# Interface edits to an antibody Fv against a cupin domain protein

Target, a cupin domain protein from Bacteroidales: MIHKNLSDIIPQLTSHGCGEKRVLMNKDDTDTDMTQVAVTQLKAGECVEEHAHNTMEEIFFVLEGQLKMTIDGHETACTENDFIHIKARTRHGLKAMSDIRLMTMGCAVKKNAEK

Starting Fv, with heavy (HC) and light (LC) chains each numbered sequentially: VH: EVQLQESGPSLVKPSQTLSLTCSVTGDIDDDFYLSWIRKFPGNKLEYMGYISYDGGAYYHPSLKSRISITRDTSKNQYYLQLNSVTTEDTATYYCASFAKAVWGAGTTVTVSS VL: DIVLTQSPATLSVTPGDSVSLSCRASQSISSFLHWYQQKSHESPRLLIKYASTLESGIPSRFSGSGSGTDFTLSINSVETEDFGMYFCQQSSSSPLTFGGGTKLEIK

Modelled complex:
């Protein structure tokens, strides 16, 4: 069992270098195909350029604030309590319209579906 | 563990294109972003931009008209091109991963006639 | 762009001294401030992230404090391997920006 308080988690730099990420669980913490559960913070005006993950799905849950997500080139306004599921190979980016907090979760796609 | 190494010419003439390569070794996933940073004479650091695994790039606004960051995933190589260089582009160029907290050793480029 | 101003530009000390390096931001960056060390002929090394969090593998004589616009890197009992350049970097807003650096040199 993992029981953590977010305020006790050591923050990590994000891949794009802005904001912070606090990792609650990574792939070494589980026997499943989950890759990461984290909370990410960005300041108003920050953006993540469109990108895709070939081997992973992502889930976002908006904990606080407003953002615009771009999904395969289409913008969607998102707000507190919105749930967003991004399948592997789907291009997505975001722009923080306010200070935001997001729960992010990754799950690896199955390499081989023999079972 | 991830390792980064810059390579390319040490001397480039004004008005030409500066082209650098960052070779990446070690385990990366498709959430890997590669950033370019340069350090001028006098120790001023400038963030230049990044590229995501699938090729999405961000460029510093002051460089946006001259810069291109690309990659070749089959070679695990990332590329920086800076067009129309001047002597003011003389710097040590680094590639880095912020999430991995890893920087390359840097490669010094002089722009001179 | 957020301007980070580091002071002093150069700090001359004897090994064993304790020192503090300053970084000031042109606007609030909360705690989104990081400290790097760069020794001669080496790549930058992350020391402190998010103002006060020590990076894994960094000696405990390094510490950071501050929030908002005023930040401090402290080195308790400087060792000979600590001489070099120190940079602060903000990650609150794009573009990412760096301070002008403080050179820590032997007296």
């Amino acid at each position: 069992m993992i029981h953590k308080n977010l305020s006790d988690i050591i923050p990590q730099l994000t891949s794009h270098g802005c904001g912070e990420k606090r990792v609650l669980m990574n792939k070494d913490d589980t026997d499943t195909d989950m890759t990461q559960v984290a909370v990410t913070q960005l300041k108003a005006g920050e953006c993540v350029e469109e990108h895709a993950h070939n081997t992973m799905e992502e889930i976002f849950f908006v904990l606080e604030g407003q953002l615009k997500m771009t999904i395969d080139g289409h913008e969607t306004a998102c707000t507190e309590n919105d749930f967003i599921h991004i399948k592997a190979r789907t291009r997505h980016g975001l722009k923080a319209m306010s200070d935001i907090r997001l729960m992010t979760m990754g799950c690896a796609v199955k390499k081989n579906a023999e079972k | 563990e991830v390792q980064l190494q810059e390579s390319g010419p040490s001397l480039v003439k004004p008005s030409q294109t500066l082209s650098l390569t960052c070779s990446v070794t070690g385990d990366i996933d498709d959430d890997f972003y590669l950033s370019w940073i340069r350090k001028f004479p006098g120790n001023k650091l400038e963030y230049m931009g990044y590229i995501s695994y699938d090729g999405g790039a961000y460029y510093h606004p002051s460089l946006k008209s001259r810069i291109s960051i690309t990659r070749d995933t089959s070679k695990n190589q990332y590329y920086l091109q800076l067009n129309s260089v001047t002597t003011e582009d003389t710097a040590t160029y680094y590639c880095a991963s912020f999430a991995k907290a890893v920087w390359g050793a840097g490669t010094t480029v002089t722009v001179s006639s | 762009d957020i301007v980070l101003t580091q002071s002093p530009a150069t700090l001359s000390v004897t090994p064993g001294d304790s020192v503090s390096l300053s970084c000031r931001a042109s606007q609030s960056i909360s705690s989104f401030l990081h400290w790097y060390q760069q020794k001669s002929h080496e790549s930058p090394r992350l020391l402190i992230k998010y103002a006060s969090t020590l990076e894994s593998g960094i000696p405990s004589r390094f510490s950071g404090s501050g929030s908002g616009t005023d930040f401090t890197l402290s080195i308790n009992s400087v060792e000979t391997e600590d001489f070099g350049m120190y940079f602060c970097q903000q990650s609150s807003s794009s573009p990412l920006t760096f301070g002008g650096g403080t050179k820590l040199e032997i007296k």

All structures and effects described here come from computation, not from experiment.

## Trial 1. LC S94K

Swapping in LC S94K gives a stronger predicted binder. The CDR-L3 serine hydrogen-bonds to target E46 through both side chain and backbone. Lysine keeps the backbone bond, forms a salt bridge with E46, packs against target C18 and bonds to the backbone of C47. Its reach and positive charge appear to suit this acidic site. The edit enters the working design.

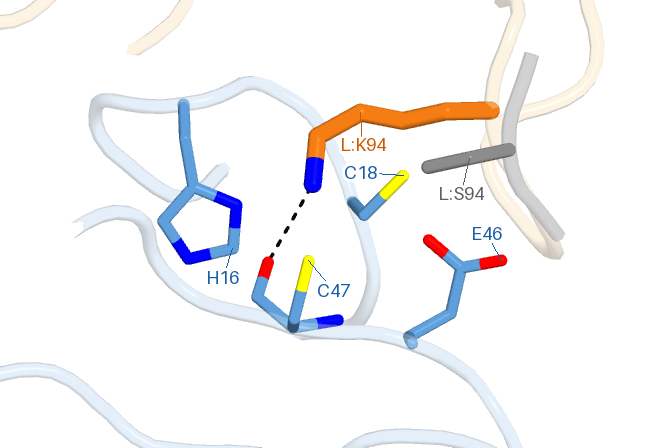
LC S94K (old side chain gray, new orange) with target H16, C18, E46 and C47 (blue). Throughout, dashed lines are the polar contacts of just the one model drawn; the discussion ignores those that don't recur across predictions.

## Trial 2. HC Y33E + LC S93N

The modelled interface after HC Y33E + LC S93N is less stable. In CDR-H1, tyrosine rests against target S15 and H16, whereas glutamate retains only S15. Nearby HC D30 and D31 also lose contacts. The CDR-L3 asparagine adds a hydrogen bond to target E46, so losing the ring is the likelier cost, although the pair does not isolate it. Neither edit is kept.

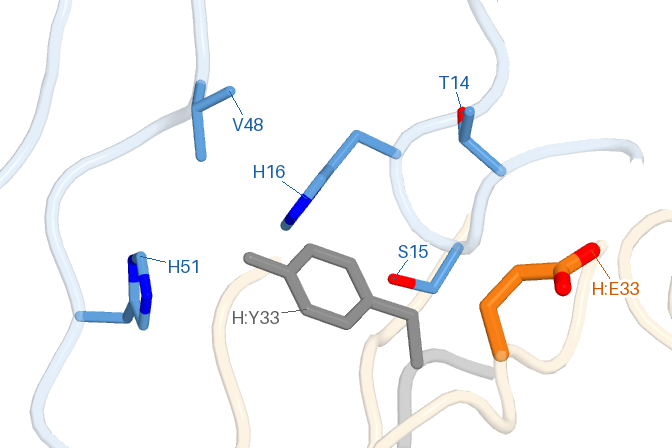
HC Y33E with target S15, H16 and H51.

## Trial 3. HC D30Y + LC S92T

Grafting HC D30Y + LC S92T onto the working design leaves its predicted grip about the same. The CDR-H1 aspartate hydrogen-bonds to target H53, N54 and T55, a network that tyrosine trades for packing against M56. LC position 92 stays at the edge of the interface with either residue. The new packing may offset the lost bonds, and the pair is not adopted.

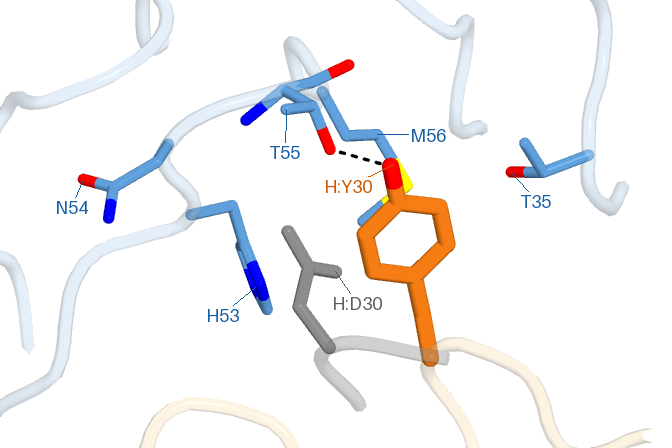
HC D30Y with target H53, N54, T55 and M56.

## Trial 4. HC D30L

The HC D30L variant is predicted to bind worse. Leucine also exchanges the polar network for contact with target M56. HC D31 gains a salt bridge to target K21, while HC D54 loses one to target R91. Leucine may compensate less well than a broad aromatic ring, and aspartate stays.

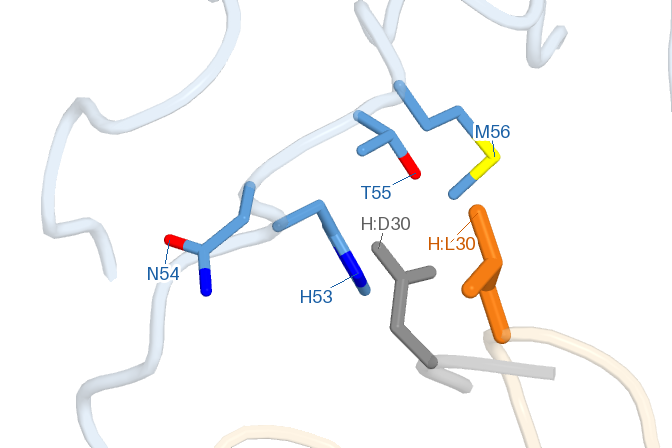
HC D30L with target H53, N54, T55 and M56.

## Trial 5. LC K49Y

With LC K49Y in place, the Fv is expected to bind worse. This framework lysine donates a hydrogen bond to the backbone of target P11, whereas tyrosine only grazes I10, P11 and L13. Packing gained elsewhere apparently fails to make up for that bond, and the edit is dropped.

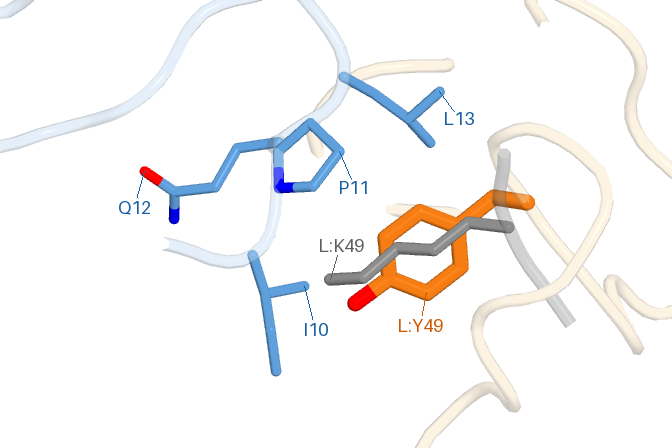
LC K49Y with target I10, P11, Q12 and L13.

## Trial 6. LC F32Y

Swapping in LC F32Y gives predicted binding much like that of the working design. Either ring at this CDR-L1 position lies against target G19, E20 and K43, and the added hydroxyl makes no new bond. Phenylalanine is retained.

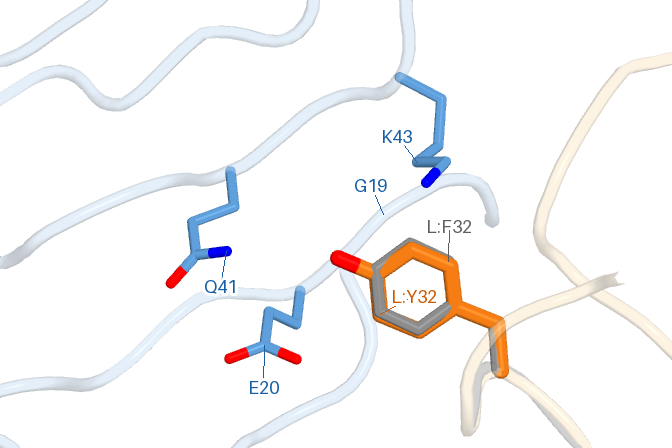
LC F32Y with target G19, E20 and K43.

## Trial 7. LC S30G

The modelled interface after LC S30G is about as stable as before. Glycine removes a CDR-L1 hydrogen bond to target K43 and makes no lasting contact of its own. That bond seems to contribute little, perhaps because water can replace it. The working design keeps serine.

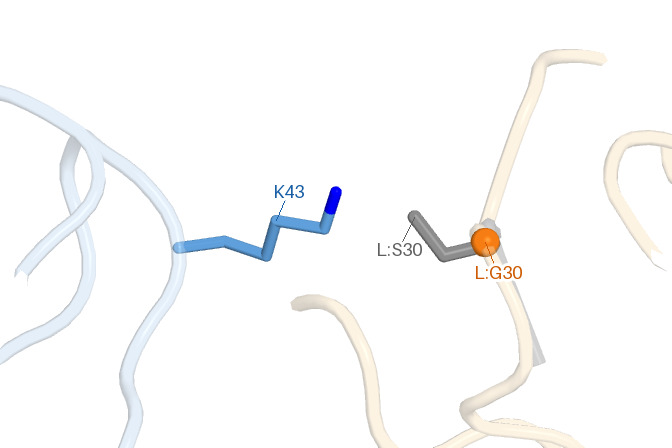
LC S30G with target K43.

## Trial 8. LC S91G

Grafting LC S91G onto the working design improves its predicted grip. This CDR-L3 position bonds to target G19 backbone to backbone, an interaction that glycine preserves. HC F98 and LC K49 gain packing against target L13, while some contacts with H53, N54 and E46 lapse. Removing the side chain may let the target loop settle more snugly. The edit is carried forward.

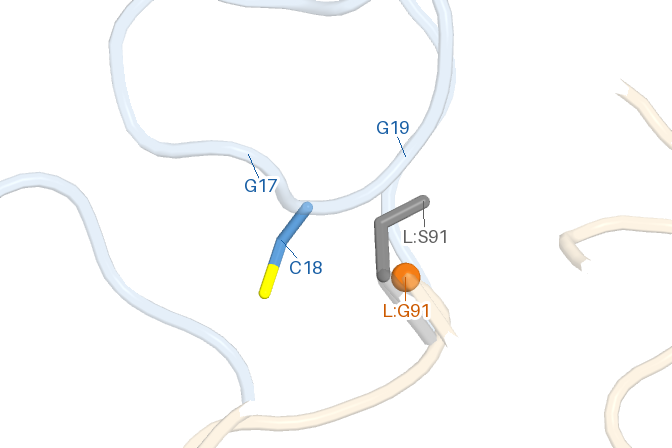
LC S91G with target G17, C18 and G19.

## Trial 9. HC A99W + LC S92Y

The HC A99W + LC S92Y variant binds worse in the model. Both original residues merely skim the target. The CDR-H3 tryptophan reaches target Q12, S15 and K21, and the CDR-L3 tyrosine meets target K43, which loses its bond to LC S30. The added contacts do not explain the decline, though crowding is possible. Both edits are discarded.

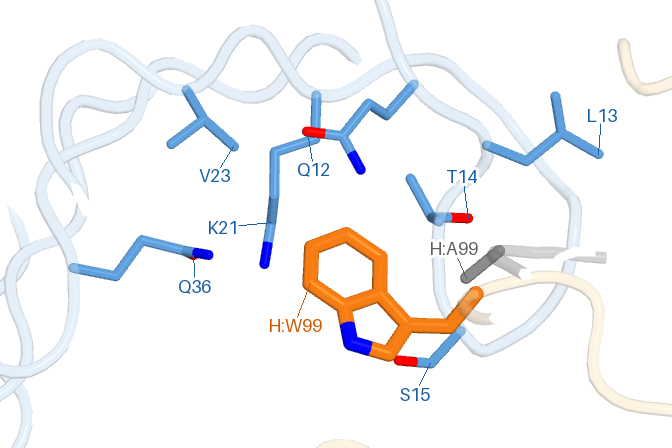
HC A99W with target Q12, L13, T14, S15 and K21.

## Trial 10. LC F32K

With LC F32K in place, predicted binding weakens. Lysine still touches target G19 but loses the ring's packing against E20 and K43, and LC S30, K49 and Y50 each lose a contact. A flat ring seems to fit here better than a flexible cation, which target K43 may also repel. The edit is not kept.

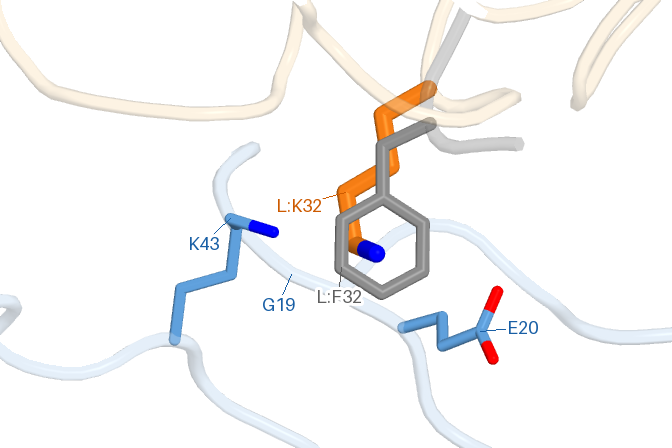
LC F32K with target G19, E20 and K43.

## Trial 11. LC K94Y

Swapping in LC K94Y yields a weaker predicted binder. In the working design, lysine hydrogen-bonds to target E46 and C47, and its salt bridge now goes to E49. Tyrosine gives these up, keeps contact with target C18, and engages H16 through packing and a bond to its backbone. This supports a role for positive charge beside the target glutamates, and lysine remains.

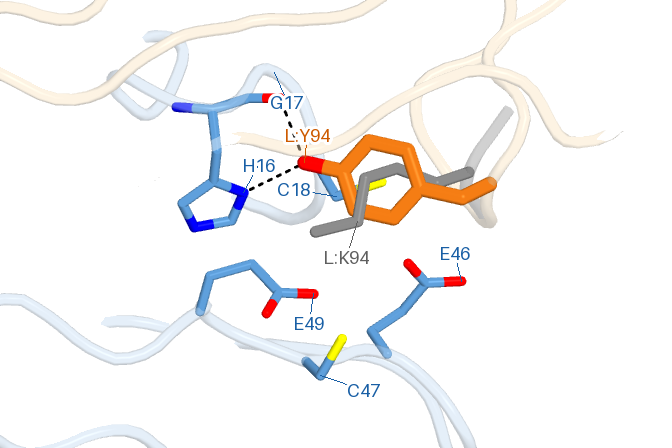
LC K94Y with target H16, C18, E46, C47 and E49.

## Trial 12. HC Y33M + HC Y50F

The computed interface after HC Y33M + HC Y50F is less stable. Methionine preserves contact with target S15 and H16. In CDR-H2, phenylalanine still lies against target H16 but lacks the hydroxyl that bonds to E49. The missing bond, the loss of the ring at HC position 33, or both could be responsible. The pair is set aside.

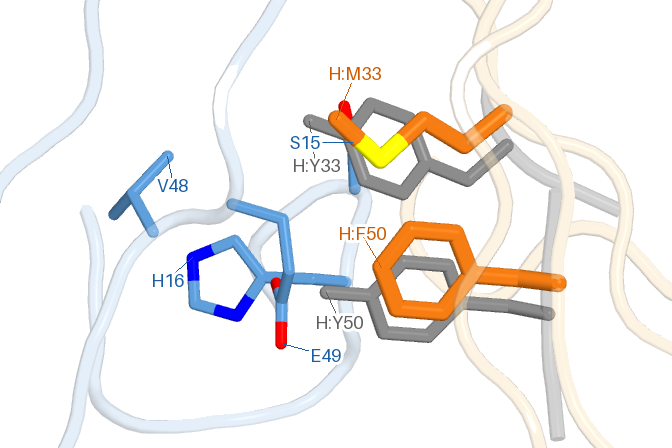
HC Y33M + HC Y50F with target S15, H16 and E49.

## Trial 13. HC A99G + LC F32I

Grafting HC A99G + LC F32I onto the working design loosens its predicted grip. Glycine, like alanine, hardly engages the target. Isoleucine covers target G19 and E20 but not K43, and HC F98, LC K49 and LC Y50 lose contacts. The resemblance to LC F32K points to the missing ring, although a more flexible CDR-H3 could contribute. Neither edit is retained.

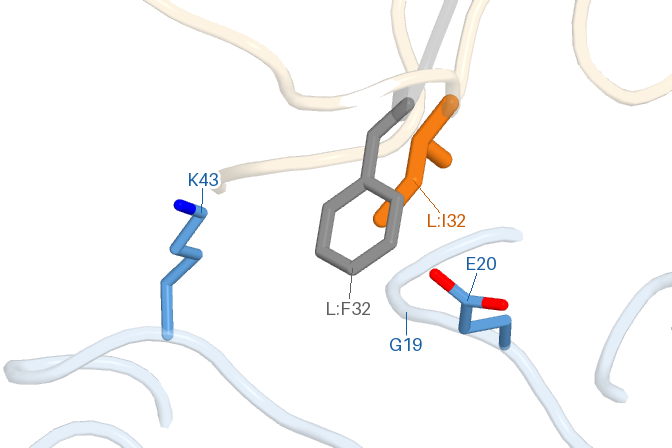
LC F32I with target G19, E20 and K43.

## Trial 14. HC D30F + HC Y58R

The HC D30F + HC Y58R variant shows little change in predicted binding. Phenylalanine replaces the aspartate's contacts at target H53 with packing against Q36 and M56, echoing HC D30Y. The CDR-H2 arginine rests against target E49 as tyrosine does, without forming a salt bridge. The working design is unchanged.

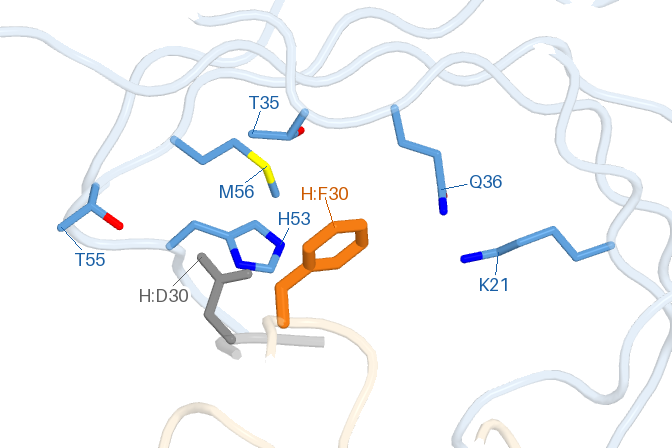
HC D30F with target Q36, H53 and M56.

## Trial 15. HC Y33N

With HC Y33N in place, the Fv is expected to bind worse. Asparagine gains hydrogen bonds to target S15 but loses H16, and HC D31 loses its own bond to S15. This single edit, consistent with trials 2 and 12, suggests that aromatic packing matters more here than extra polar bonds. Tyrosine stays.

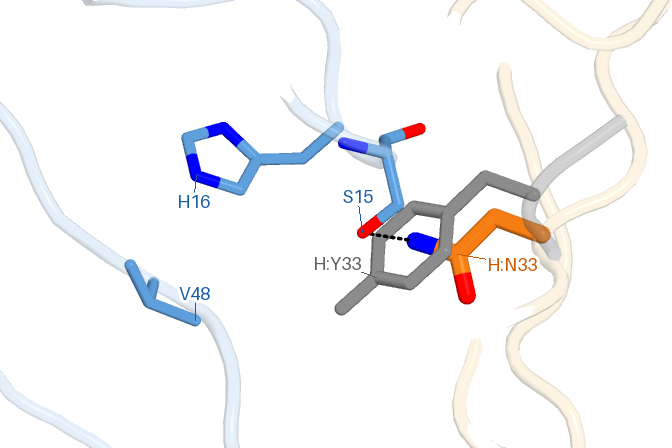
HC Y33N with target S15, H16 and V48.

## Trial 16. HC D30E + LC S93N

Swapping in HC D30E + LC S93N produces a stronger predicted binder. Glutamate maintains the aspartate's hydrogen bond and packing with target H53. Asparagine keeps the serine's bond to target E46, adds packing there and reaches the backbone of A44. LC K94 also gains packing against target E46 while losing its salt bridge to E49. The new contacts cluster at CDR-L3, but neither edit is tested alone. Both are carried forward.

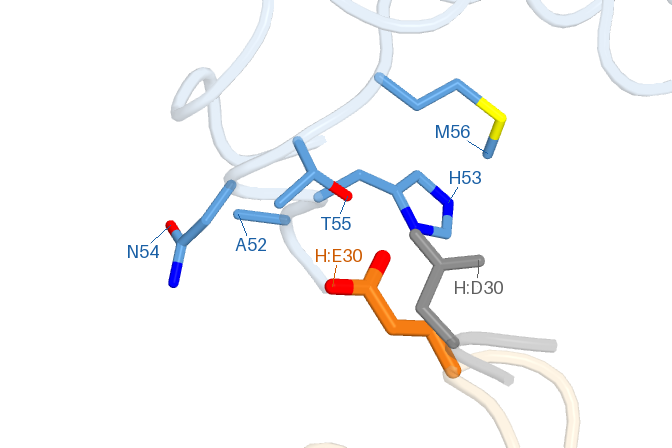
HC D30E with target H53, N54 and T55.

## Trial 17. LC N93M + LC L96T

The modelled interface after LC N93M + LC L96T is less stable. Methionine lies against target G45 and E46 without the asparagine's hydrogen bonds, and the shorter threonine largely loses the leucine's contact with target G17. The bond from HC Y50 to target E49 also disappears. Either CDR-L3 edit could account for the decline, and neither is kept.

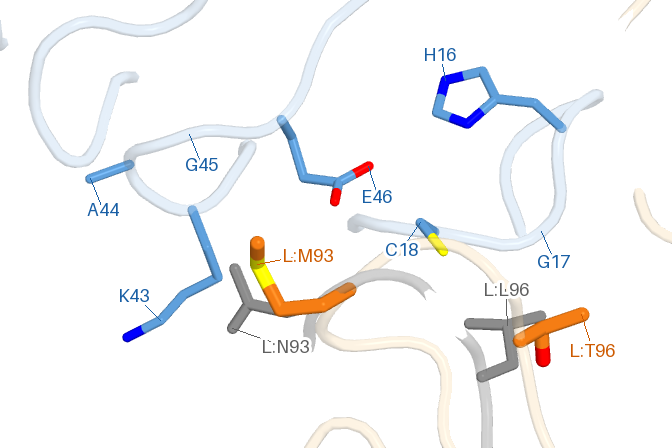
LC N93M + LC L96T with target G17, A44, G45 and E46.

## Final design and target preferences

The best design carries HC D30E + LC S91G + LC S93N + LC K94 in place of S94. It is predicted to bind far better than the starting Fv, with moderate confidence in the modelled interface.

Final sequence: VH: EVQLQESGPSLVKPSQTLSLTCSVTGDIDEDFYLSWIRKFPGNKLEYMGYISYDGGAYYHPSLKSRISITRDTSKNQYYLQLNSVTTEDTATYYCASFAKAVWGAGTTVTVSS VL: DIVLTQSPATLSVTPGDSVSLSCRASQSISSFLHWYQQKSHESPRLLIKYASTLESGIPSRFSGSGSGTDFTLSINSVETEDFGMYFCQQGSNKPLTFGGGTKLEIK

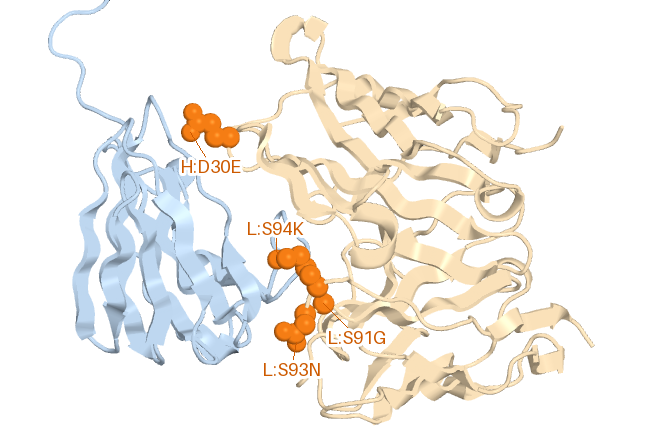
The final complex, with the target pale blue, the binder pale orange and side chains that differ from the start as orange spheres.

The predictions favor aromatic cover along the target segment from P11 to E20. HC Y33 and Y50 meet target H16, HC F98 and LC Y50 flank target L13, and phenylalanine or tyrosine at LC position 32 spans target G19, E20 and K43. They also favor lysine at LC position 49, bonded to the target backbone, and glycine at LC position 91.

Around target E46 and E49, they favor positive charge at LC position 94 and, less certainly, hydrogen-bonding side chains such as LC N93 and HC Y50. HC position 30 accommodates an acidic residue facing target H53 or, in paired edits, an aromatic one facing M56, but leucine fares worse. The predictions argue against removing the rings at HC position 33 or LC position 32, replacing LC K49 or K94 with tyrosine, or adding bulk at HC position 99 and LC position 92 together.